# Mutating a nanobody against a bacterial response regulator

The surface covered by this nanobody lies on a response regulator from Pseudomonadota. It combines a helical stretch, where leucine and aromatic side chains sit among polar and charged ones, with a neighbouring proline-containing loop that leads into another helix.

Target sequence: MNDVTEYCSIKEASQMLGVSPKTVQLWVEKGSLRAWKTAGGHRRVIRESVNALIKARNQRADSNGVSGSARREPGMHVLIVEDEEALRRLYEFNVRQWASAIQVDSAKDGFEALLRIGKTKPDVMITDLSMPGMDGFKMLRRLSELGELGSMLVIVVTSYDSEAIQNLGRLPDGVHVFEKPAPFKSIRQLVMDAMSENRPLSR

Starting nanobody: EVQLVESGGGQVETGGSLRLSCQASGSISSIQLAAWFRQRPGKEREFVATIEYADNFTTYGSSVKGRFTISRDNAKSTVYLQMNSLKPEDTAVYYCYALYGPDESWGQGTQVTVSS

Co-folded model of the target and the binder:
Amino acid sequence: MNDVTEYCSIKEASQMLGVSPKTVQLWVEKGSLRAWKTAGGHRRVIRESVNALIKARNQRADSNGVSGSARREPGMHVLIVEDEEALRRLYEFNVRQWASAIQVDSAKDGFEALLRIGKTKPDVMITDLSMPGMDGFKMLRRLSELGELGSMLVIVVTSYDSEAIQNLGRLPDGVHVFEKPAPFKSIRQLVMDAMSENRPLSR
Amino acid sequence: EVQLVESGGGQVETGGSLRLSCQASGSISSIQLAAWFRQRPGKEREFVATIEYADNFTTYGSSVKGRFTISRDNAKSTVYLQMNSLKPEDTAVYYCYALYGPDESWGQGTQVTVSS
């Protein structure tokens, strides 16, 4: 009884997930976190749902999605993280042209991106660093702490030059950085090269 | 391959209007989306507007929404940017962009200067 019905507050869930209380509430409203509303109108978040989200992200994404070429059917999954809707839509269009079977998902900020990474286990993430709320630096640091970066090709597209990036915060090892406007020819080549190393039948 | 040529740039006073044109040639039937970007002095190239060819769905950057309108004339293979209520901060080189299959093309750019 206690473990199934154990709850935490919005504030407590916020601290556990590293996000704002407003973001926790949005995740409850979207169904990404389970919660009950008390008679007084307060939300009681199911602790198990918070822990499950953290745990799913702490698992090195089961690399089996990368180890077998058959596991990439129905194709590569790309997550785009960009706060400006119009630019996010442009990036989605570009990536969908790379191959007919690419699944494209998007997030408008780092908080949504973390949730989607836990649910969809993308093969590739293309992200901006400068976003309201949880910016790209915070998002990438959290992913590194959760052990999620090793299972995913991470590509940053940013207006910051390399000196500015070092001054604003260190990016985790293995992250690829490009300057805006997004050089999609170069990004596509990087992605296709990385994926073909895991698909020896790429003729 | 798609080649893009912009025209219609020039000098205009604050509050004025200009219409930019981008004429496409080459493999134009493969174009799926066109866009305008701009590069303000000392700044990187930034997004302005898009139009998706399938249904003419348009989107705009926040700094130009309500003032600029992207449109296309399929018969002329031309994409337009109608710029109204121009401000000095709209001074930039404006670039046309097209997406076709997995490839993209950029125009050479056209200068817009908005004087006070």

All structures and outcomes here were computed, and none was confirmed by experiment. Each step mutated the running best, the highest-scoring design up to that point. Residues are numbered sequentially along each chain, without an antibody numbering scheme, and CDR1, CDR2 and CDR3 are the nanobody's variable loops.

## Step 1: P102R

The binder's Pro102, in CDR3, rested against target Arg188 and made a backbone hydrogen bond to it. With arginine in its place, the design scored below the start. It could not be placed reliably on the target, though repulsion between the two arginines is a plausible cause.

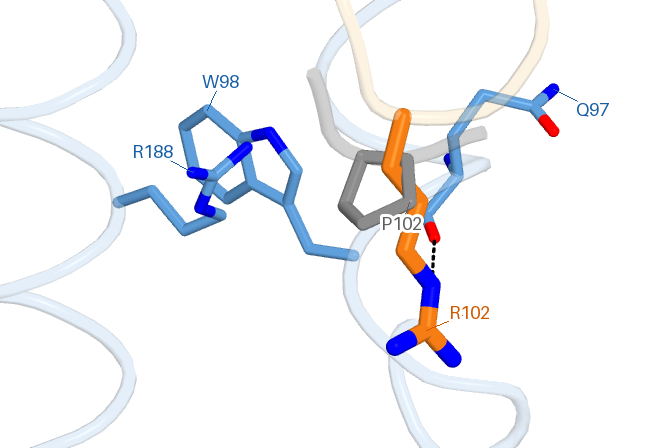
P102R near target Gln97, Trp98 and Arg188, with the old side chain gray, the new one orange and target residues blue. The close-ups each come from a single predicted structure, whose polar contacts are dashed; some don't hold up in repeat predictions, and the text doesn't count them.

## Step 2: P102V

The same proline beside target Arg188 was changed to valine. Computed binding went up, and this became the running best. Val102 lay against target Gln97 and Arg188, while the backbone hydrogen bond disappeared, as did a salt bridge from binder Asp103 to Arg188. Compact nonpolar packing may have outweighed those losses.

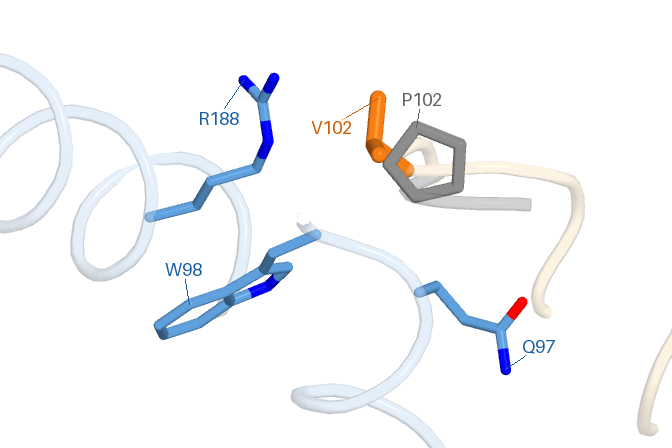
P102V with target Gln97, Trp98 and Arg188.

## Step 3: L99I

Leu99 in CDR3, which contacted target Phe93 and Asn94, became isoleucine. The mutation was predicted to strengthen binding and was kept. Ile99 touched the same two residues, and binder Glu104 gained contact with target Phe184. Isoleucine branches closer to the backbone than leucine, which may have settled the loop in a more favorable position.

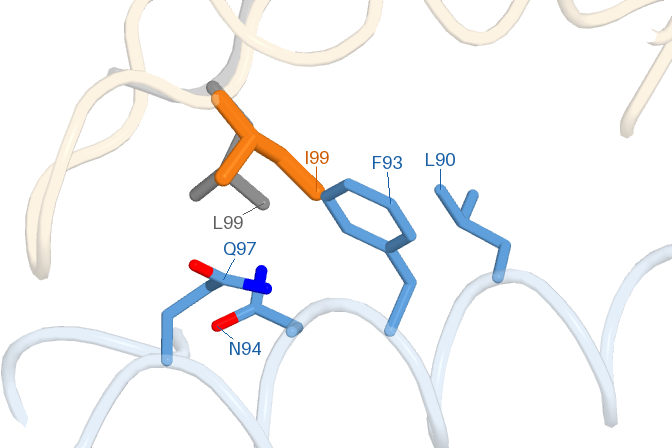
L99I among target Leu90, Phe93, Asn94 and Gln97.

## Step 4: D103S

Serine replaced Asp103, a CDR3 residue that by now only grazed target Lys185. The design scored far below the running best. Ser103 made no lasting contact, and the binder's framework Glu44 came close to target Glu179. That pairing of negative charges could have contributed, as could the removal of an acid near a basic patch.

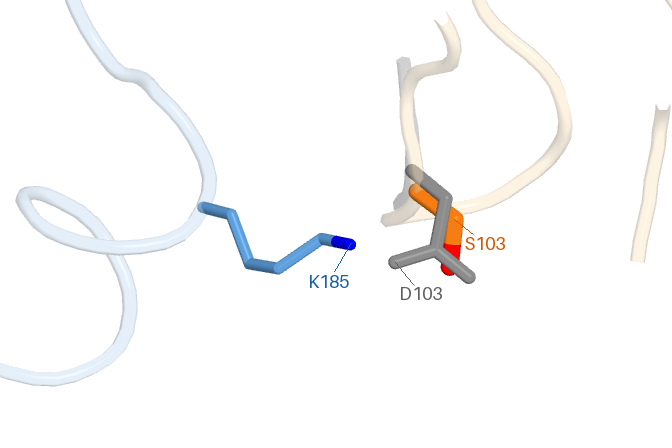
D103S beside target Lys185.

## Step 5: I99Q

The binder's Ile99, lying against target Phe93 and Asn94, was exchanged for glutamine. Computed binding fell sharply, and no dependable arrangement of the complex emerged. A flexible polar amide was probably a poor substitute for hydrocarbon next to the phenylalanine ring.

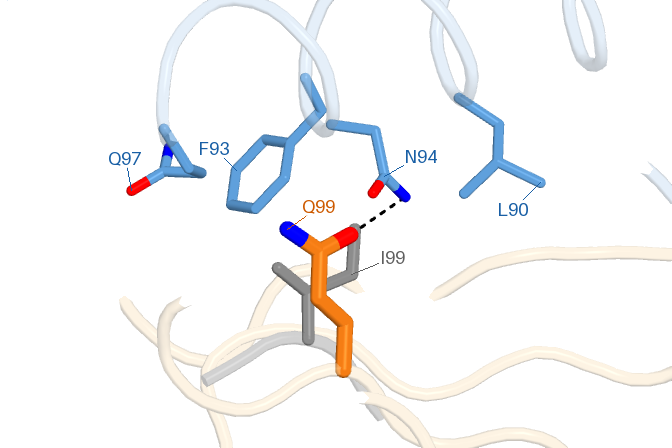
I99Q with target Leu90, Phe93, Asn94 and Gln97.

## Step 6: Y97T

Tyr97 in the binder's CDR3 hydrogen-bonded to target Asn94. Threonine there made a much poorer predicted binder, whose position on the target was uncertain. Threonine also carries a hydroxyl, but it presumably could not reach as far or fill the space left by the ring.

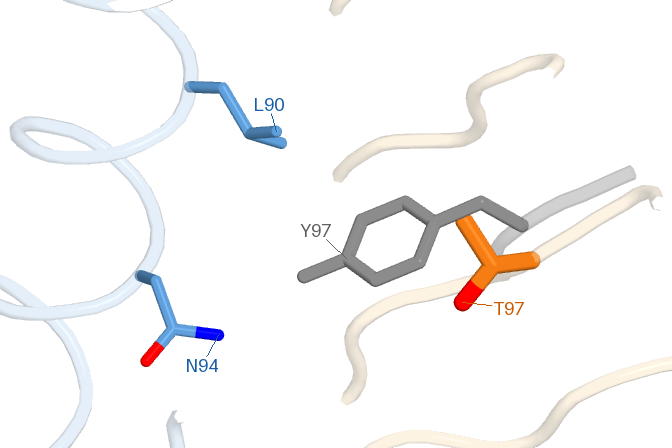
Y97T near target Leu90 and Asn94.

## Step 7: V102K

In the running best, Val102 sat against target Trp98 and Arg188. Changing it to lysine was predicted to weaken binding. Lys102 touched Arg188, and both the backbone hydrogen bond and binder Asp103's salt bridge to that arginine returned. These apparently did not repay the lost Trp98 contact and the added positive charge beside Arg188.

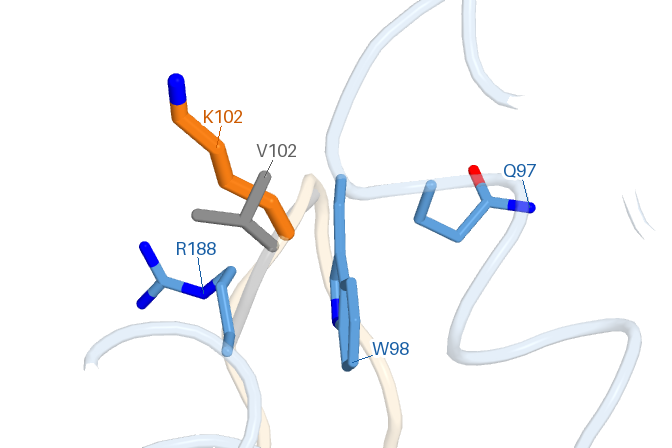
V102K facing target Gln97, Trp98 and Arg188.

## Step 8: G101P

Proline was substituted for Gly101, a CDR3 residue in glancing contact with target Gln97. Computed binding went down steeply. Pro101 touched Gln97 just as lightly, and binder Asp103 even gained a salt bridge to target Lys185, so the contacts do not explain the drop. The loop may need a backbone shape that glycine adopts easily.

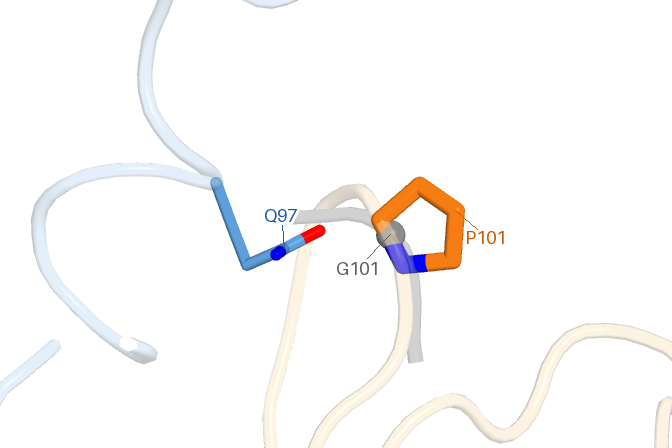
G101P near target Gln97, with the old binder laid onto the new pose.

## Step 9: E104Q

Glu104 in CDR3 leaned on target Phe184 and hydrogen-bonded to its backbone. The glutamine variant scored below the running best. Gln104 bonded to target Asn94 instead, suggesting that a charged carboxylate holding the backbone at the start of a helix was worth more than the new link.

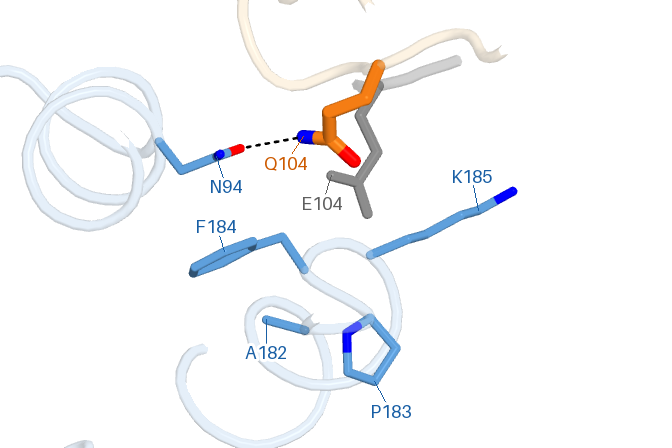
E104Q with target Asn94, Ala182, Pro183, Phe184 and Lys185.

## Step 10: G101Y

The binder's Gly101, still only brushing target Gln97, was mutated to tyrosine. The result was a poorer predicted binder. Despite its size, Tyr101 made no more than the same faint contact. As with proline, the cost may have come from restricting the loop's backbone.

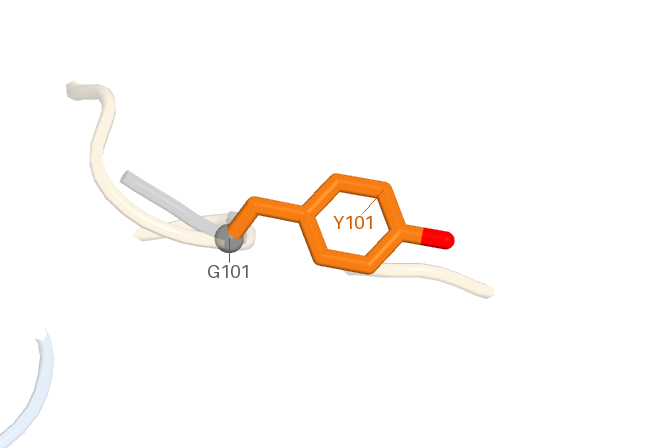
G101Y with the old binder laid onto the new pose and no target residue close enough to draw.

## Step 11: Q32K

In CDR1, Gln32 lay against target Phe93 and hydrogen-bonded to target Gln97. With lysine there, the design scored above the running best and replaced it. Lys32 made the same contacts, which leaves the gain unexplained, although a long hydrocarbon stem ending in a hydrogen-bond donor suits both partners.

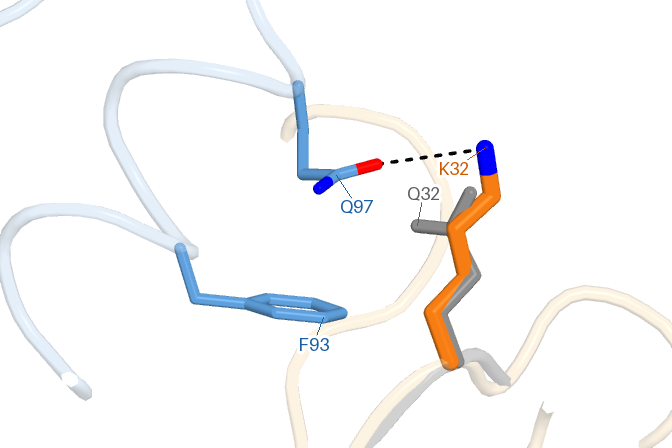
Q32K beside target Phe93 and Gln97.

## Step 12: D55N

Asp55 in CDR2, which had no persistent contact with the target, became asparagine. Computed binding was essentially unchanged, and the mutation was not carried forward. Asn55 also stayed clear of the target, so the charge here probably mattered little.

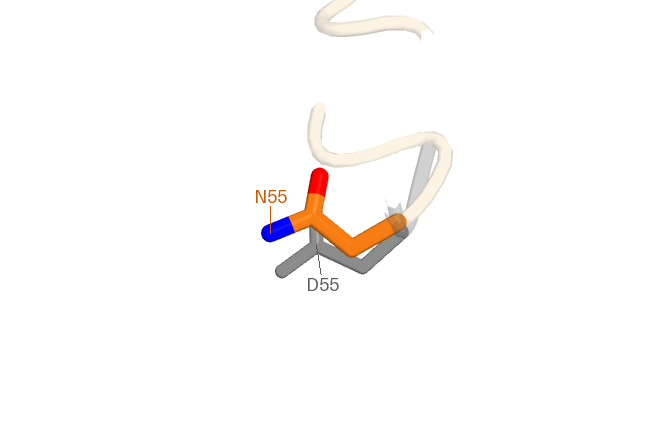
D55N, with no target residue near enough to be shown.

## Step 13: E52A

Glu52 in CDR2 formed a salt bridge with target Arg89 and touched target Phe93. Trimming it to alanine was predicted to weaken binding greatly. Ala52 held neither contact, and binder Thr50 lost its packing against target Leu90. The glutamate may therefore have supported neighbouring contacts as well as its own.

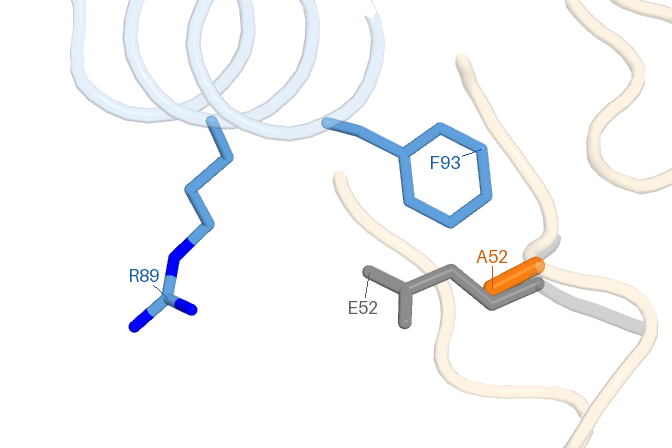
E52A with target Arg89 and Phe93.

## Step 14: V102Y

Tyrosine took the place of binder Val102 against target Trp98 and Arg188. Computed binding went down. Tyr102 kept both partners and added target Gln97, so wider contact did not mean a better fit. The ring may have been too bulky to sit comfortably in this site.

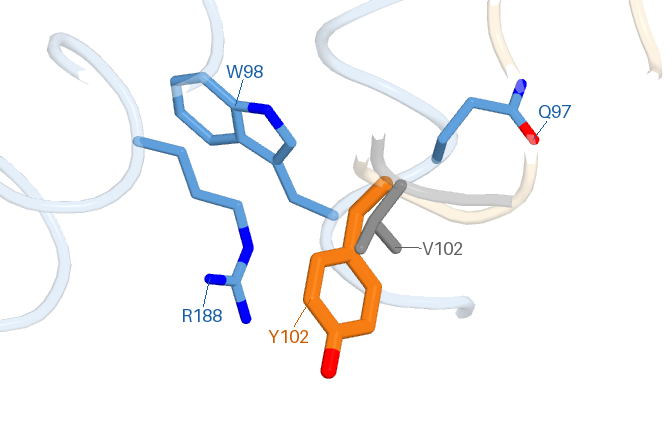
V102Y among target Gln97, Trp98 and Arg188.

## Step 15: K32Y

The binder's Lys32, which touched target Phe93 and bonded to Gln97, was changed to tyrosine. This design scored far below the running best. Its docking was too uncertain to interpret, but a rigid ring may not fit where a slender, flexible chain did.

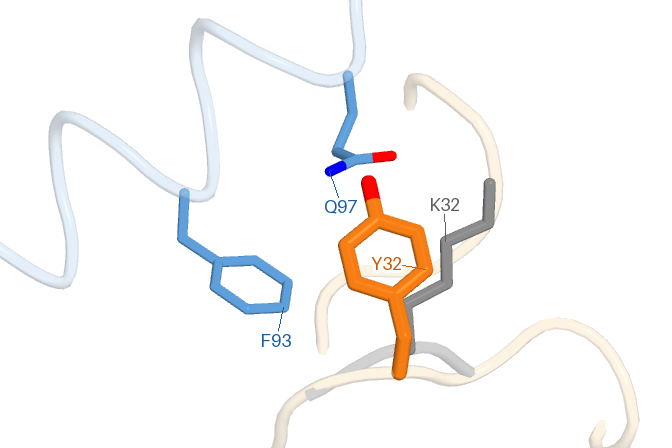
K32Y near target Phe93 and Gln97.

## Step 16: I99V

Binder Ile99, in contact with target Phe93 and Asn94, was shortened by one carbon to valine. The two designs scored about level, and isoleucine stayed. Val99 retained only the Phe93 contact. Together with the leucine and glutamine results, this suggests that what counted was a nonpolar side chain branched near the backbone.

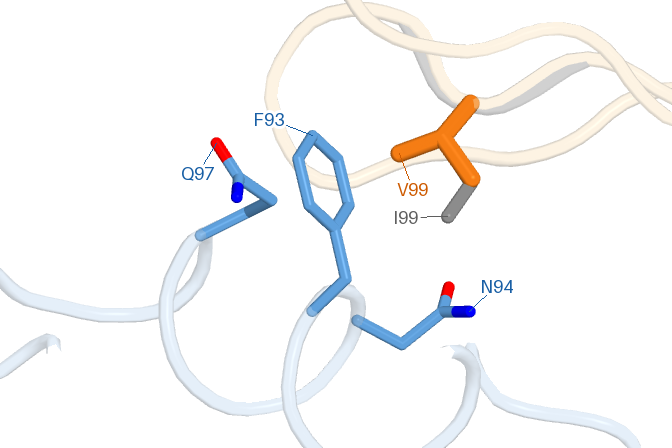
I99V with target Phe93, Asn94 and Gln97, the old binder laid onto the new pose.

## Step 17: K32P

Proline replaced Lys32, the CDR1 residue spanning target Phe93 and Gln97. It gave a much poorer predicted binder. Pro32 still met Phe93 but made no hydrogen bond to Gln97, and binder Glu104 lost its packing against target Phe184. Both the missing donor and a stiffer loop could have contributed.

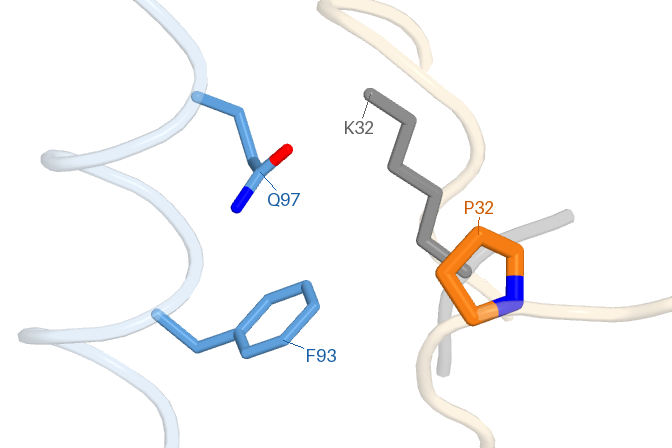
K32P next to target Phe93 and Gln97.

## Step 18: E52N

The binder's Glu52, paired with target Arg89 and resting on Phe93, became asparagine. Computed binding dropped a long way. Asn52 had no salt bridge and only skimmed Phe93. As with alanine, the likely cause was the loss of glutamate's charge and reach, which a short neutral amide could not supply.

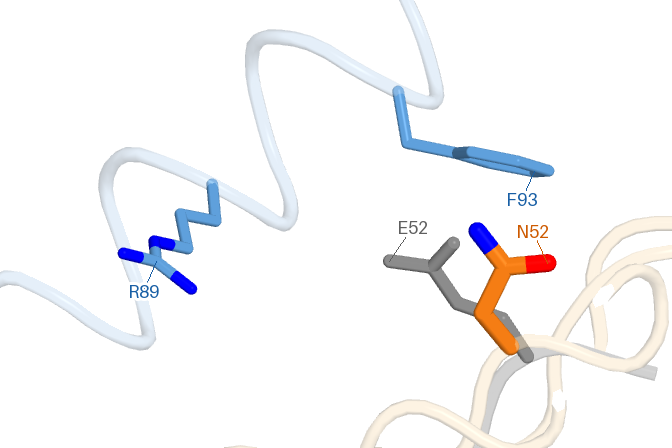
E52N facing target Arg89 and Phe93.

## The final design: Q32K/L99I/P102V

The best design overall was the one reached in step 11, carrying Q32K/L99I/P102V. It scored far above the start, and its interface was predicted with confidence.

Final nanobody: EVQLVESGGGQVETGGSLRLSCQASGSISSIKLAAWFRQRPGKEREFVATIEYADNFTTYGSSVKGRFTISRDNAKSTVYLQMNSLKPEDTAVYYCYAIYGVDESWGQGTQVTVSS

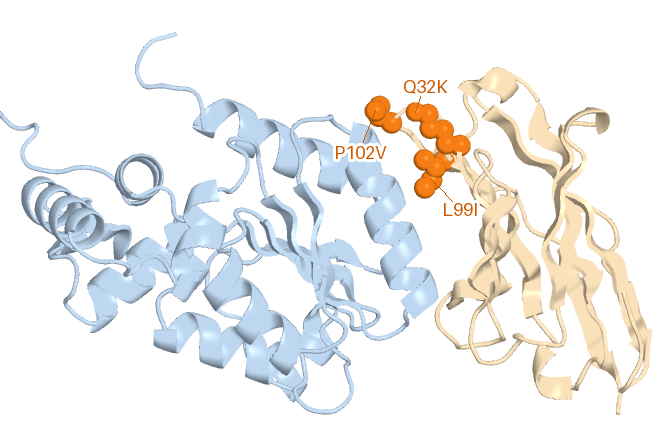
The whole final complex, with the target pale blue, the binder pale orange and the Q32K/L99I/P102V side chains as orange spheres.

## What this target wants from a binder

The predictions favored nonpolar packing around target Leu90 and Phe93, bordered by well-placed polar partners. On the binder, that meant isoleucine or valine at 99 against Phe93, Tyr97 reaching Asn94, Glu52 pairing with Arg89, and a flexible hydrogen-bond donor at 32, preferably lysine, for Gln97. Toward the other helix, they favored a compact valine at 102 against target Trp98 and Arg188, with Glu104 holding the backbone of target Phe184.

Binder Leu33, Phe37, Phe47, Thr50, Phe57 and Thr59 completed the cover of the target helix bearing Leu90, while binder Glu44 met target Ser159, and binder Arg45 and Trp106 met target Pro181. None of these was mutated, so their preferences remain untested.

The predictions disfavored positive charge or a large ring at binder position 102, a polar amide at 99, proline or tyrosine at 32, shorter side chains at 52 and 97, and a neutral amide at 104. They also favored keeping Gly101 and Asp103, even though both made only faint contact with the target.